Antibody Fv variants against the doublecortin domain of DCDC2

The target was the doublecortin domain of human doublecortin domain-containing protein 2: CTIFLIANGDLINPASRLLIPRKTLNQWDHVLQMVTEKITLRSGAVHRLYTLEGKLVESGAELENGQFYVAVGRDKFKKLPYS

The starting Fv, with each chain numbered sequentially, was: VH: EVQLVESGGGLVQPGGSLRLSCAASGFTSISGSMNWVRQAPGKGLEWVGEIEKYSKVITTHYAESVKGRFTISRDDSKNSLYLQMNSLKTEDTAVYYCARFALWSGRDPGPENKIAPWGQGTTVTVSS VL: DIVMTQTPLSLSVTPGQPASISCKSSQSKDDPYGNDFINWVLQKPGQSPQRLIYEASKRDSGVPDRFSGSGSGTDFTLKISRVEAEDVGVYYCMQDSPSTTFGQGTKLEIK

Predicted starting complex, target first:
């Protein structure tokens, strides 16, 4: 599964592409570790992924190939016109 | 069994330095948010700071009251974390706990990520 | 910084009676997932703290079902349906977004 990652609150930098192996999708903590390695947040580790609309993604089964997600640490999700 | 054990507390004069240790056991590795929390005599809990490690990303954050004076570090080979305290003040007198805060969101974050143990604490007294 | 305000600061309860502790956040957790950052911690006499409730309402392993957490926005509540002698101690609400802060604590005693 390939996803595109945007840092919470970032309207400047382009999205980061991440390929998640199928075996990893059922290990949500491993998915979040891969995301943390790929995208740098000022707050540190990525604790949550949200859709652009602000829906929390709770498992790898909810990830859709080719879709965009906002990577969030401990901060509140910032609903912005991500693109 | 998951355990956190603090050590290194003691009596120190104002302006002095002290290094606390927190040894972790029962984890396959120390990941996630490891925190120092202190409790002054007769007072409530006060967060001191954290160190987070996920894979090779390491970050630290500190309470304003200790920023610039305290430094949190880790040694993965010993499964331990440390609190270096410099320029100590009498207000720093407290029992210091290390604790893991399990902050992952989502379904099935993994069994170790749900464990949030606290150590038994080590006492730091800053007085002349 | 977010301030967490607990009421009451002290509570004396007859065994078998309910208890309720309120925690108010200085900033709204108006994100629909804001409850993910709310925890309750108990420190029994002479012991280190231990987590009771995480994500505002989920009980930790081994925590009796007489404990329940609820709330949203700025207002969060811990309830004990029937207080037992082993429940004595100081209860803290805690939030950890963006950084960690604790409420002042509520001391629960048996009348």
């Amino acid at each position: 599964c390939t996803i595109f990652l945007i840092a919470n609150g970032d309207l400047i930098n382009p999205a980061s592409r991440l390929l998640i192996p199928r075996k990893t999708l059922n290990q949500w903590d491993h998915v979040l570790q891969m995301v943390t390695e790929k995208i740098t947040l000022r707050s540190g580790a990525v604790h949550r992924l949200y859709t652009l609309e602000g829906k929390l993604v709770e498992s790898g089964a909810e990830l859709e190939n080719g879709q965009f997600y906002v990577a969030v640490g401990r901060d509140k999700f910032k609903k912005l016109p991500y693109s | 069994e998951v355990q956190l054990v603090e050590s290194g507390g003691g009596l120190v004069q104002p302006g002095g330095s002290l290094r606390l240790s927190c040894a972790a056991s029962g984890f396959t590795s120390i990941s996630g948010s490891m925190n120092w929390v202190r409790q002054a005599p007769g007072k409530g809990l006060e967060w001191v700071g954290e160190i987070e490690k996920y894979s090779k990303v390491i970050t630290t954050h500190y309470a304003e009251s200790v920023k610039g004076r305290f430094t949190i570090s880790r040694d993965d080979s010993k499964n331990s974390l440390y609190l270096q305290m410099n320029s100590l003040k009498t207000e720093d007198t407290a029992v210091y706990y290390c604790a893991r805060f399990a902050l992952w969101s989502g379904r099935d974050p993994g069994p170790e990520n749900k464990i949030a143990p606290w150590g038994q604490g080590t006492t730091v007294t800053v007085s002349s | 910084d977010i301030v967490m305000t607990q009421t009451p600061l002290s509570l004396s309860v007859t065994p078998g009676q309910p208890a309720s502790i309120s925690c108010k956040s200085s900033q709204s957790k108006d994100d629909p997932y804001g409850n993910d950052f709310i925890n309750w911690v108990l420190q029994k006499p002479g012991q280190s703290p231990q987590r009771l409730i995480y994500e505002a309402s989920k009980r930790d392993s081994g925590v009796p079902d007489r404990f329940s957490g609820s709330g949203s926005g700025t207002d969060f509540t811990l309830k004990i349906s029937r207080v037992e002698a082993e429940d004595v101690g100081v209860y803290y609400c805690m939030q950890d977004s963006p950084s960690t802060t604790f409420g002042q604590g509520t001391k629960l005693e048996i009348k």

Nothing was measured at the bench; all structures and effects on binding were computed predictions.

Trial 1. The first replacements were heavy-chain Y54L in CDR-H2, with P109S and G110D in CDR-H3. The starting Fv could not be placed reliably on the target, so the old residues had no assignable contacts. The variant was predicted to bind more tightly and became the baseline, the design to beat. Leu54 lay against target Gln33, Thr36 and Ala45, while Ser109 met target Asp29 and Asp110 just reached it. Leucine may have suited the small nonpolar groups of Thr36 and Ala45, but the credit could not be divided among the replacements.

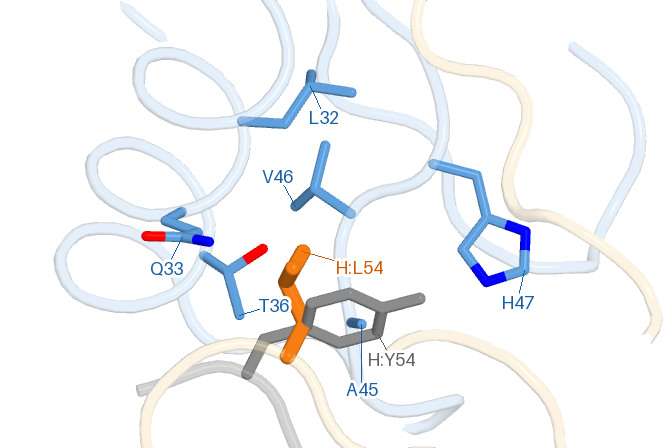
Heavy-chain Y54L is shown near target Gln33, Thr36 and Ala45, with the old side chain gray, the new one orange and target residues blue. Only one of the repeated predictions is pictured each time, with dashes for its possible hydrogen bonds; the discussion ignores those that don't recur across predictions.

Trial 2. Heavy-chain W104F and D108S both fell in CDR-H3. Trp104 had grazed target Leu32 and His47, and Asp108 had shared a backbone-to-backbone hydrogen bond with target Trp28. The pair was predicted to be strongly deleterious and was dropped. No dependable binding arrangement remained. The loop may have lost a shape it needed, through either replacement or both.

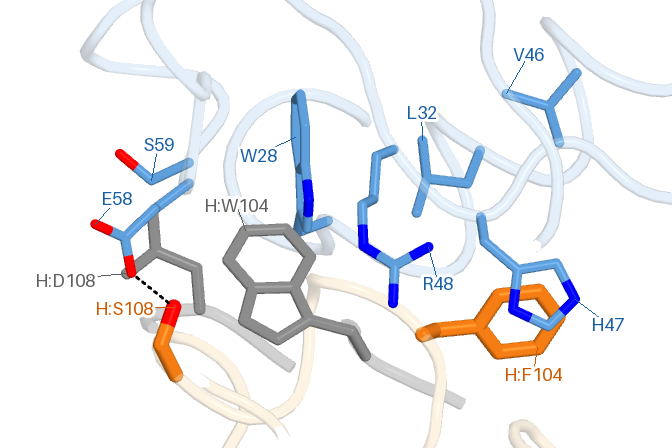
Heavy-chain W104F and D108S appear with target Trp28, Leu32, His47 and their neighbors.

Trial 3. Heavy-chain S55G removed a CDR-H2 side chain that had touched and hydrogen-bonded to target Glu37. Tighter binding was predicted, and the baseline took on the glycine. Gly55 only brushed target Gln33 and Glu37, but the backbone of heavy-chain Lys56 now bonded to Glu37, and heavy-chain Glu52 reached target Ala45. Glycine's flexibility probably let the loop settle differently against the target helix.

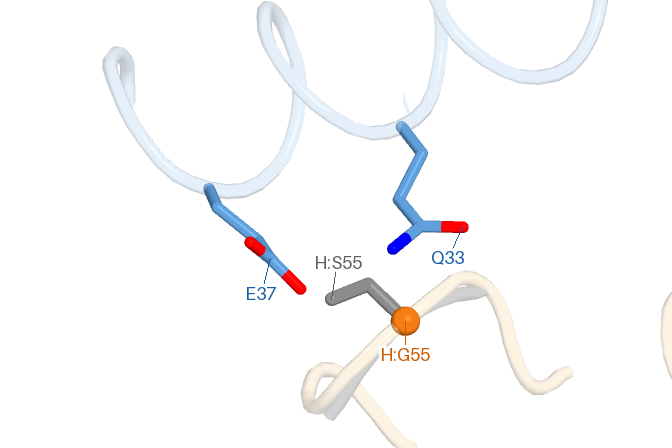
Heavy-chain S55G is drawn beside target Gln33 and Glu37.

Trial 4. Heavy-chain D108G replaced the aspartate that rested against target Asn26 and bonded through its backbone to target Trp28. This was predicted to be neutral, so Asp108 stayed. Gly108 skimmed target residues Asn26 through Asp29. Elsewhere, the heavy chain gained contacts with target Glu37 and Arg74 and lost others with Gly44 and His47, changes that may have cancelled out.

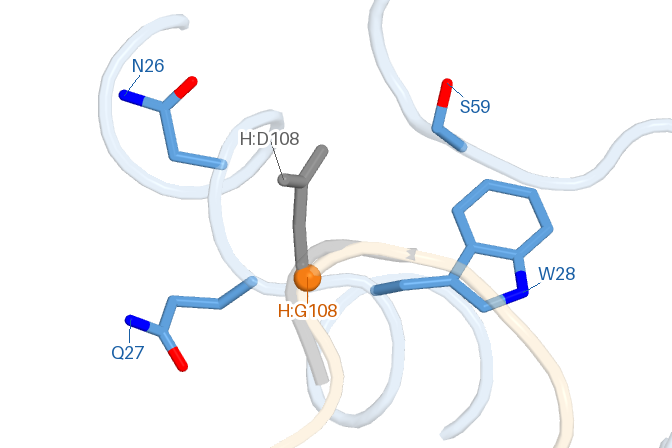
Heavy-chain D108G is shown with target Asn26, Gln27, Trp28 and Ser59.

Trial 5. Heavy-chain K56Y and D108L were combined with light-chain P98Y in CDR-L3. Lys56 had made its backbone bond to target Glu37, Asp108 had engaged target Asn26 and Trp28, and Pro98 had lightly touched target Arg74 and Asp75. The variant was predicted to bind far more weakly and was set aside. Its placement on the target became uncertain. Added bulk might have disturbed the fit, although no single replacement could be blamed.

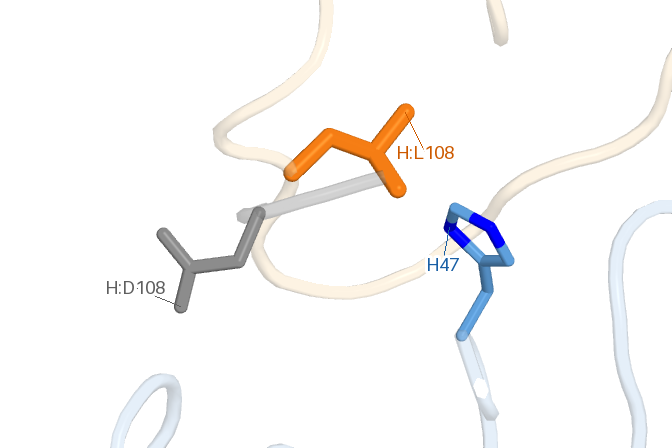
Heavy-chain D108L appears near target His47, with the old binder laid onto the new pose.

Trial 6. In CDR-H2, heavy-chain V57T exchanged a methyl for a hydroxyl on a side chain lying against target Thr36 and Gly44. The prediction was weaker binding, and valine was retained. Thr57 contacted target Thr36 and Ala45, and heavy-chain Trp104 changed partners. The Glu52 and Lys56 contacts that had arrived with heavy-chain S55G disappeared. Since valine and threonine are close in size, the added polarity was the likelier cause.

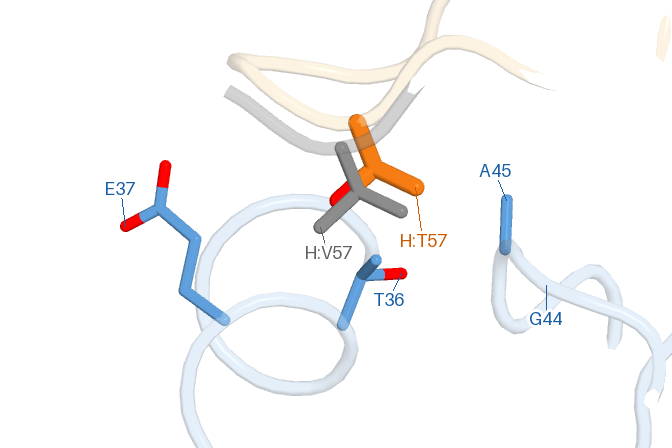
Heavy-chain V57T is drawn among target Thr36, Glu37, Gly44 and Ala45.

Trial 7. Heavy-chain S109L came with light-chain N35V in CDR-L1. Ser109 had hydrogen-bonded to target Asp29, while Asn35 had made glancing contact with target Lys76. Together they were predicted to be slightly beneficial, and both entered the baseline. Leu109 leaned on target Trp28 and Asp29, Val35 had no persistent partner, and heavy-chain Arg107 gained a hydrogen bond to target Ser59. Nonpolar contact between leucine and tryptophan was a plausible contributor.

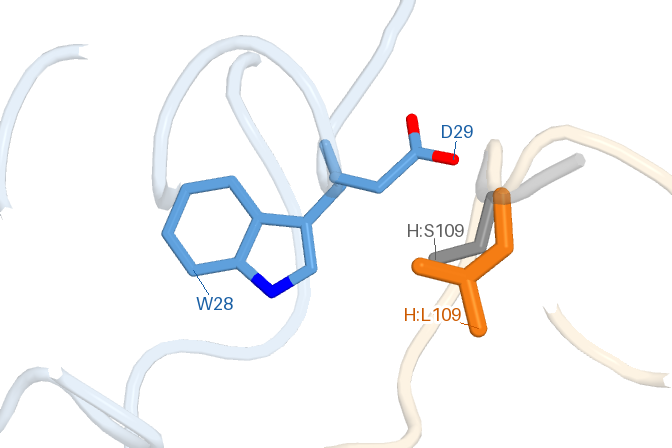
Heavy-chain S109L is shown beside target Trp28 and Asp29.

Trial 8. Heavy-chain L109S restored serine where leucine had met target Trp28 and Asp29, leaving light-chain Val35 in place. The reversal was predicted to be deleterious, so leucine stayed. Ser109 scarcely reached either residue, and heavy-chain Arg107 lost its bond to target Ser59. This comparison isolated position 109 and suggested that leucine's larger nonpolar surface mattered there.

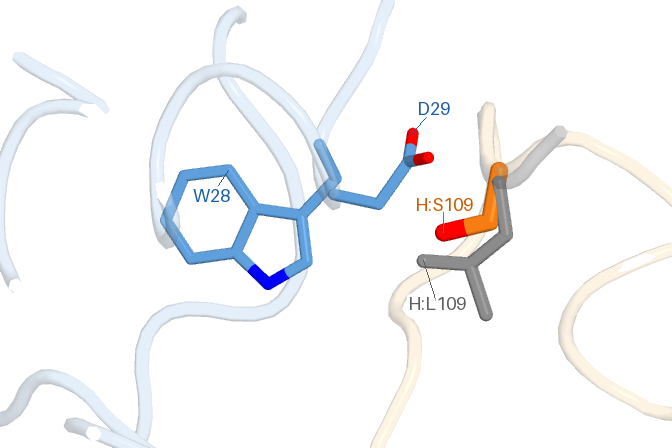
Heavy-chain L109S is shown beside target Trp28 and Asp29.

Trial 9. Heavy-chain G106H added a side chain to a CDR-H3 glycine that had just touched target Trp28 and Glu58. The variant was predicted to bind more weakly and was not kept. His106 found no lasting contact. Despite some gains nearby, heavy-chain Arg107 lost its hydrogen bonds to target Glu58 and Ser59, and heavy-chain Glu52 lost a salt bridge with target Arg74. The loop probably had to rearrange to accommodate the ring.

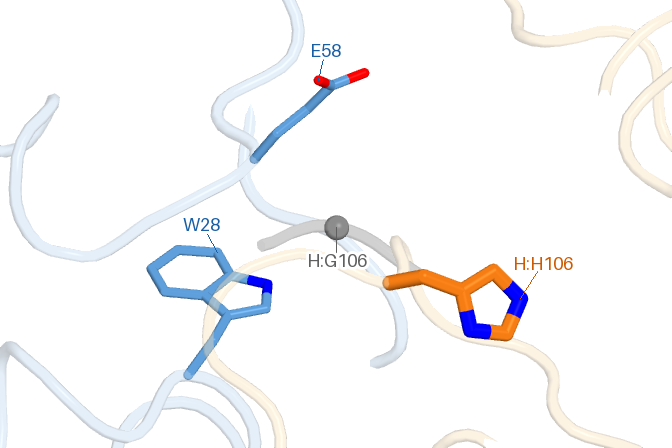
Heavy-chain G106H appears with target Trp28 and Glu58.

Trial 10. Heavy-chain L109K was paired with light-chain V35S. Leu109 had rested on target Trp28 and Asp29, whereas Val35 had lacked a steady contact. Much weaker binding was predicted, and the baseline stood. The complex no longer had a trustworthy geometry. Any attraction between lysine and Asp29 was apparently insufficient; losing leucine was a reasonable suspect, though the light-chain replacement could have contributed.

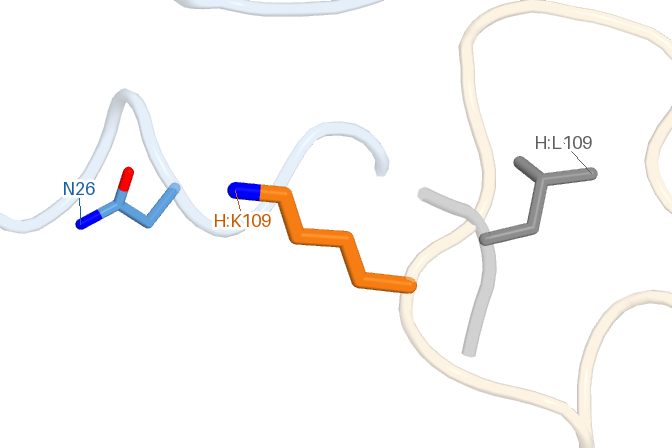
Heavy-chain L109K appears near target Asn26, with the old binder superimposed on the new pose.

Trial 11. The heavy chain received L54Y, W104Y and R107P. Leu54 had contacted target Gln33, Thr36 and Ala45, and Trp104 target Asp29, Leu32 and His47. Arg107 had formed salt bridges with target Glu58 and Glu62, a backbone bond with Glu58 and a hydrogen bond with Ser59. The combination was predicted to be severely deleterious and went no further. Tyr54 lacked the Gln33 contact, Tyr104 lacked the His47 contact, and Pro107 merely grazed Glu58. Proline constrains the backbone and has no amide hydrogen to donate, which could explain part of the loss, but the tyrosines could not be excluded.

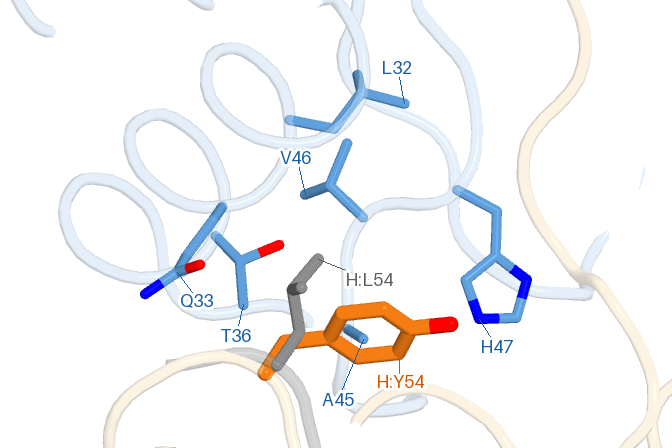
Heavy-chain L54Y is drawn with target Gln33, Thr36, Ala45 and surrounding residues.

Trial 12. Heavy-chain R107I changed only the arginine that engaged target Glu58, Ser59 and Glu62. Predicted binding was about the same, and arginine remained in the baseline. Ile107 gave up the salt bridges but preserved the backbone bond to Glu58 and still lay against Ser59. The charge therefore seemed dispensable, although a new salt bridge between light-chain Asp31 and target Lys76 may have compensated.

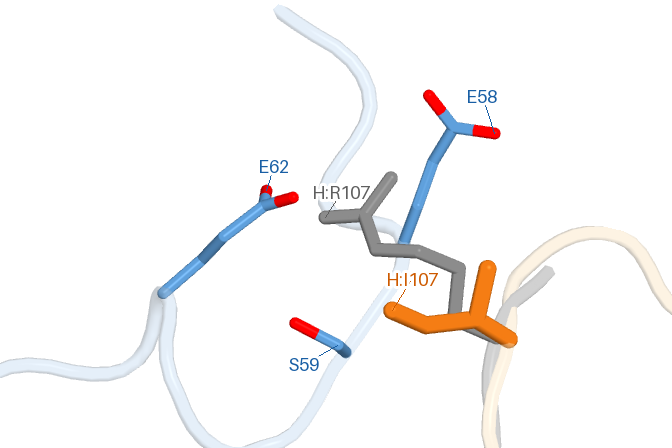
Heavy-chain R107I is shown with target Glu58, Ser59 and Glu62.

Trial 13. Light-chain F37Y in CDR-L1 accompanied S97Y in CDR-L3. Phe37 had sat against target Arg48, and Ser97 had hydrogen-bonded to the backbone of target Arg74. The pair was predicted to be neutral and was not carried forward. Both tyrosines hydrogen-bonded to Arg48, and Tyr97 also spread across target Arg74, Asp75 and Lys76. These gains may have been offset by the cost of burying polar groups and the loss of heavy-chain Glu52's salt bridge with Arg74.

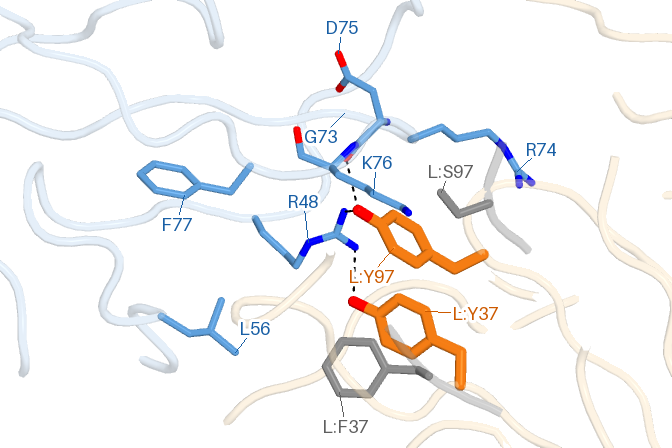
Light-chain F37Y and S97Y appear with target residues including Arg48, Arg74, Asp75 and Lys76.

Trial 14. Light-chain G34E put an acid at a CDR-L1 position that had no consistent target contact. It was predicted to leave binding essentially unchanged, so glycine stayed. Glu34 formed a salt bridge with target Lys76, as did light-chain Asp30. Surface charges are already well solvated by water, which may be why pairing them brought no clear advantage.

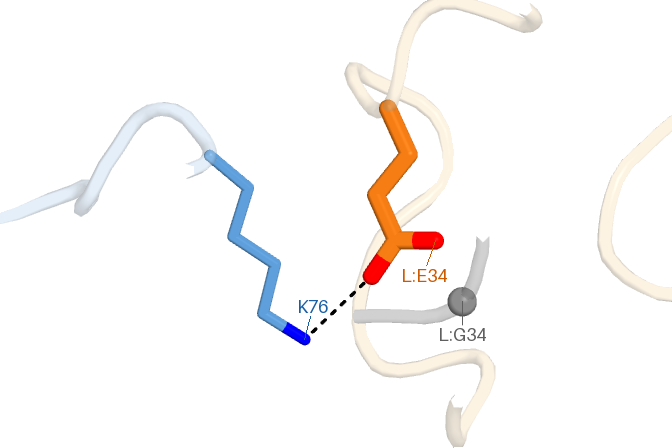
Light-chain G34E is shown near target Lys76, with the old binder overlaid on the new pose.

Trial 15. Light-chain F37W enlarged the aromatic side chain lying against target Arg48. This variant was predicted to bind more tightly and became the baseline. Trp37 kept the same partner, while the light chain gained a backbone hydrogen bond from Ser28 to target Lys76 and lost one from Asp96 to target Arg74. The broader, electron-rich indole probably offered arginine a better surface, though the contacts alone did not establish that.

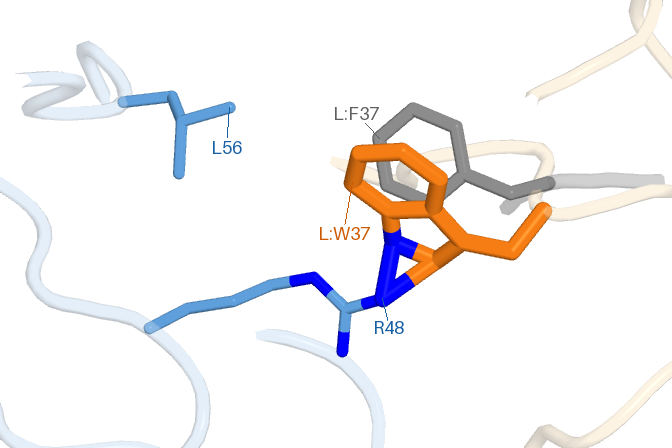
Light-chain F37W is drawn beside target Arg48 and Leu56.

Trial 16. Heavy-chain W104L was made with light-chain V35Q. In this baseline, Trp104 touched target Leu32 and Val35 touched target Arg48. The replacements were predicted to be beneficial, and both were kept. Leu104 fitted against target Asp29, Leu32 and His47, and Gln35 met target Lys76. Heavy-chain Glu52 gained contact with His47 while losing its salt bridge with target Arg74. A compact leucine and a longer, polar glutamine may each have suited their surroundings, but neither was tested alone.

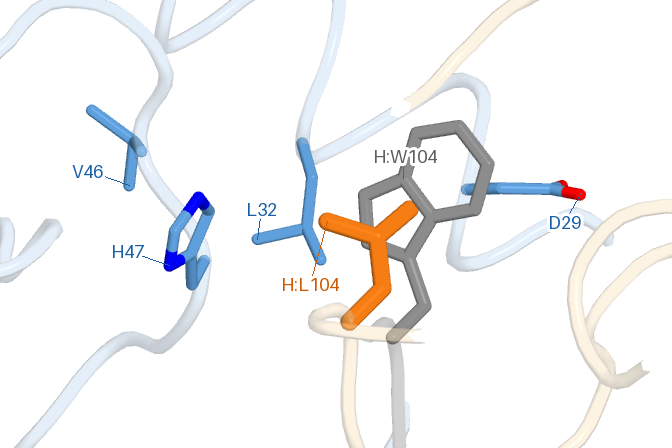
Heavy-chain W104L is shown among target Asp29, Leu32, Val46 and His47.

That variant was the best overall and was predicted to bind far more tightly than the start, with a confidently modelled interface. It carried heavy-chain Y54L, S55G, W104L, P109L and G110D, with light-chain N35Q and F37W.

Its sequence was: VH: EVQLVESGGGLVQPGGSLRLSCAASGFTSISGSMNWVRQAPGKGLEWVGEIEKLGKVITTHYAESVKGRFTISRDDSKNSLYLQMNSLKTEDTAVYYCARFALLSGRDLDPENKIAPWGQGTTVTVSS VL: DIVMTQTPLSLSVTPGQPASISCKSSQSKDDPYGQDWINWVLQKPGQSPQRLIYEASKRDSGVPDRFSGSGSGTDFTLKISRVEAEDVGVYYCMQDSPSTTFGQGTKLEIK

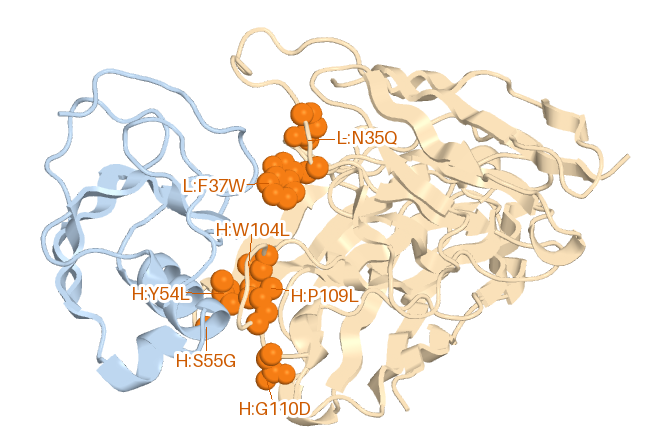
The whole final complex is shown with the target pale blue, the binder pale orange and the side chains that differ from the start as orange spheres.

So what did this target want from a binder? Around target Trp28 through Thr36, and the adjoining Gly44, Ala45 and His47, the predictions favored aliphatic heavy-chain residues: leucines at 54, 104 and 109, and valine at 57. Single replacements supported Val57 and Leu109, whereas Leu54 and Leu104 were favored only in combinations. Glycine was preferred at heavy-chain 55 and 106, next to backbone hydrogen bonds from Lys56 to target Glu37 and from Arg107 to target Glu58. Heavy-chain 107 and 108 could each lose their charge with little predicted effect.

On the target's basic side, the predictions favored tryptophan at light-chain 37, against target Arg48 and Leu56. Polar partners completed the modelled interface: heavy-chain Glu50 and light-chain Asp96 and Ser97 held target Arg74, while light-chain Asp31 and Gln35 met target Lys76. Extra salt bridges and hydrogen bonds in this region did not by themselves improve predicted binding.

The predictions argued against threonine at heavy-chain 57, histidine at 106 and serine at 109. Heavy-chain Pro107, Lys109 and the other members of the strongly deleterious combinations also warranted caution, though their individual effects remained unresolved.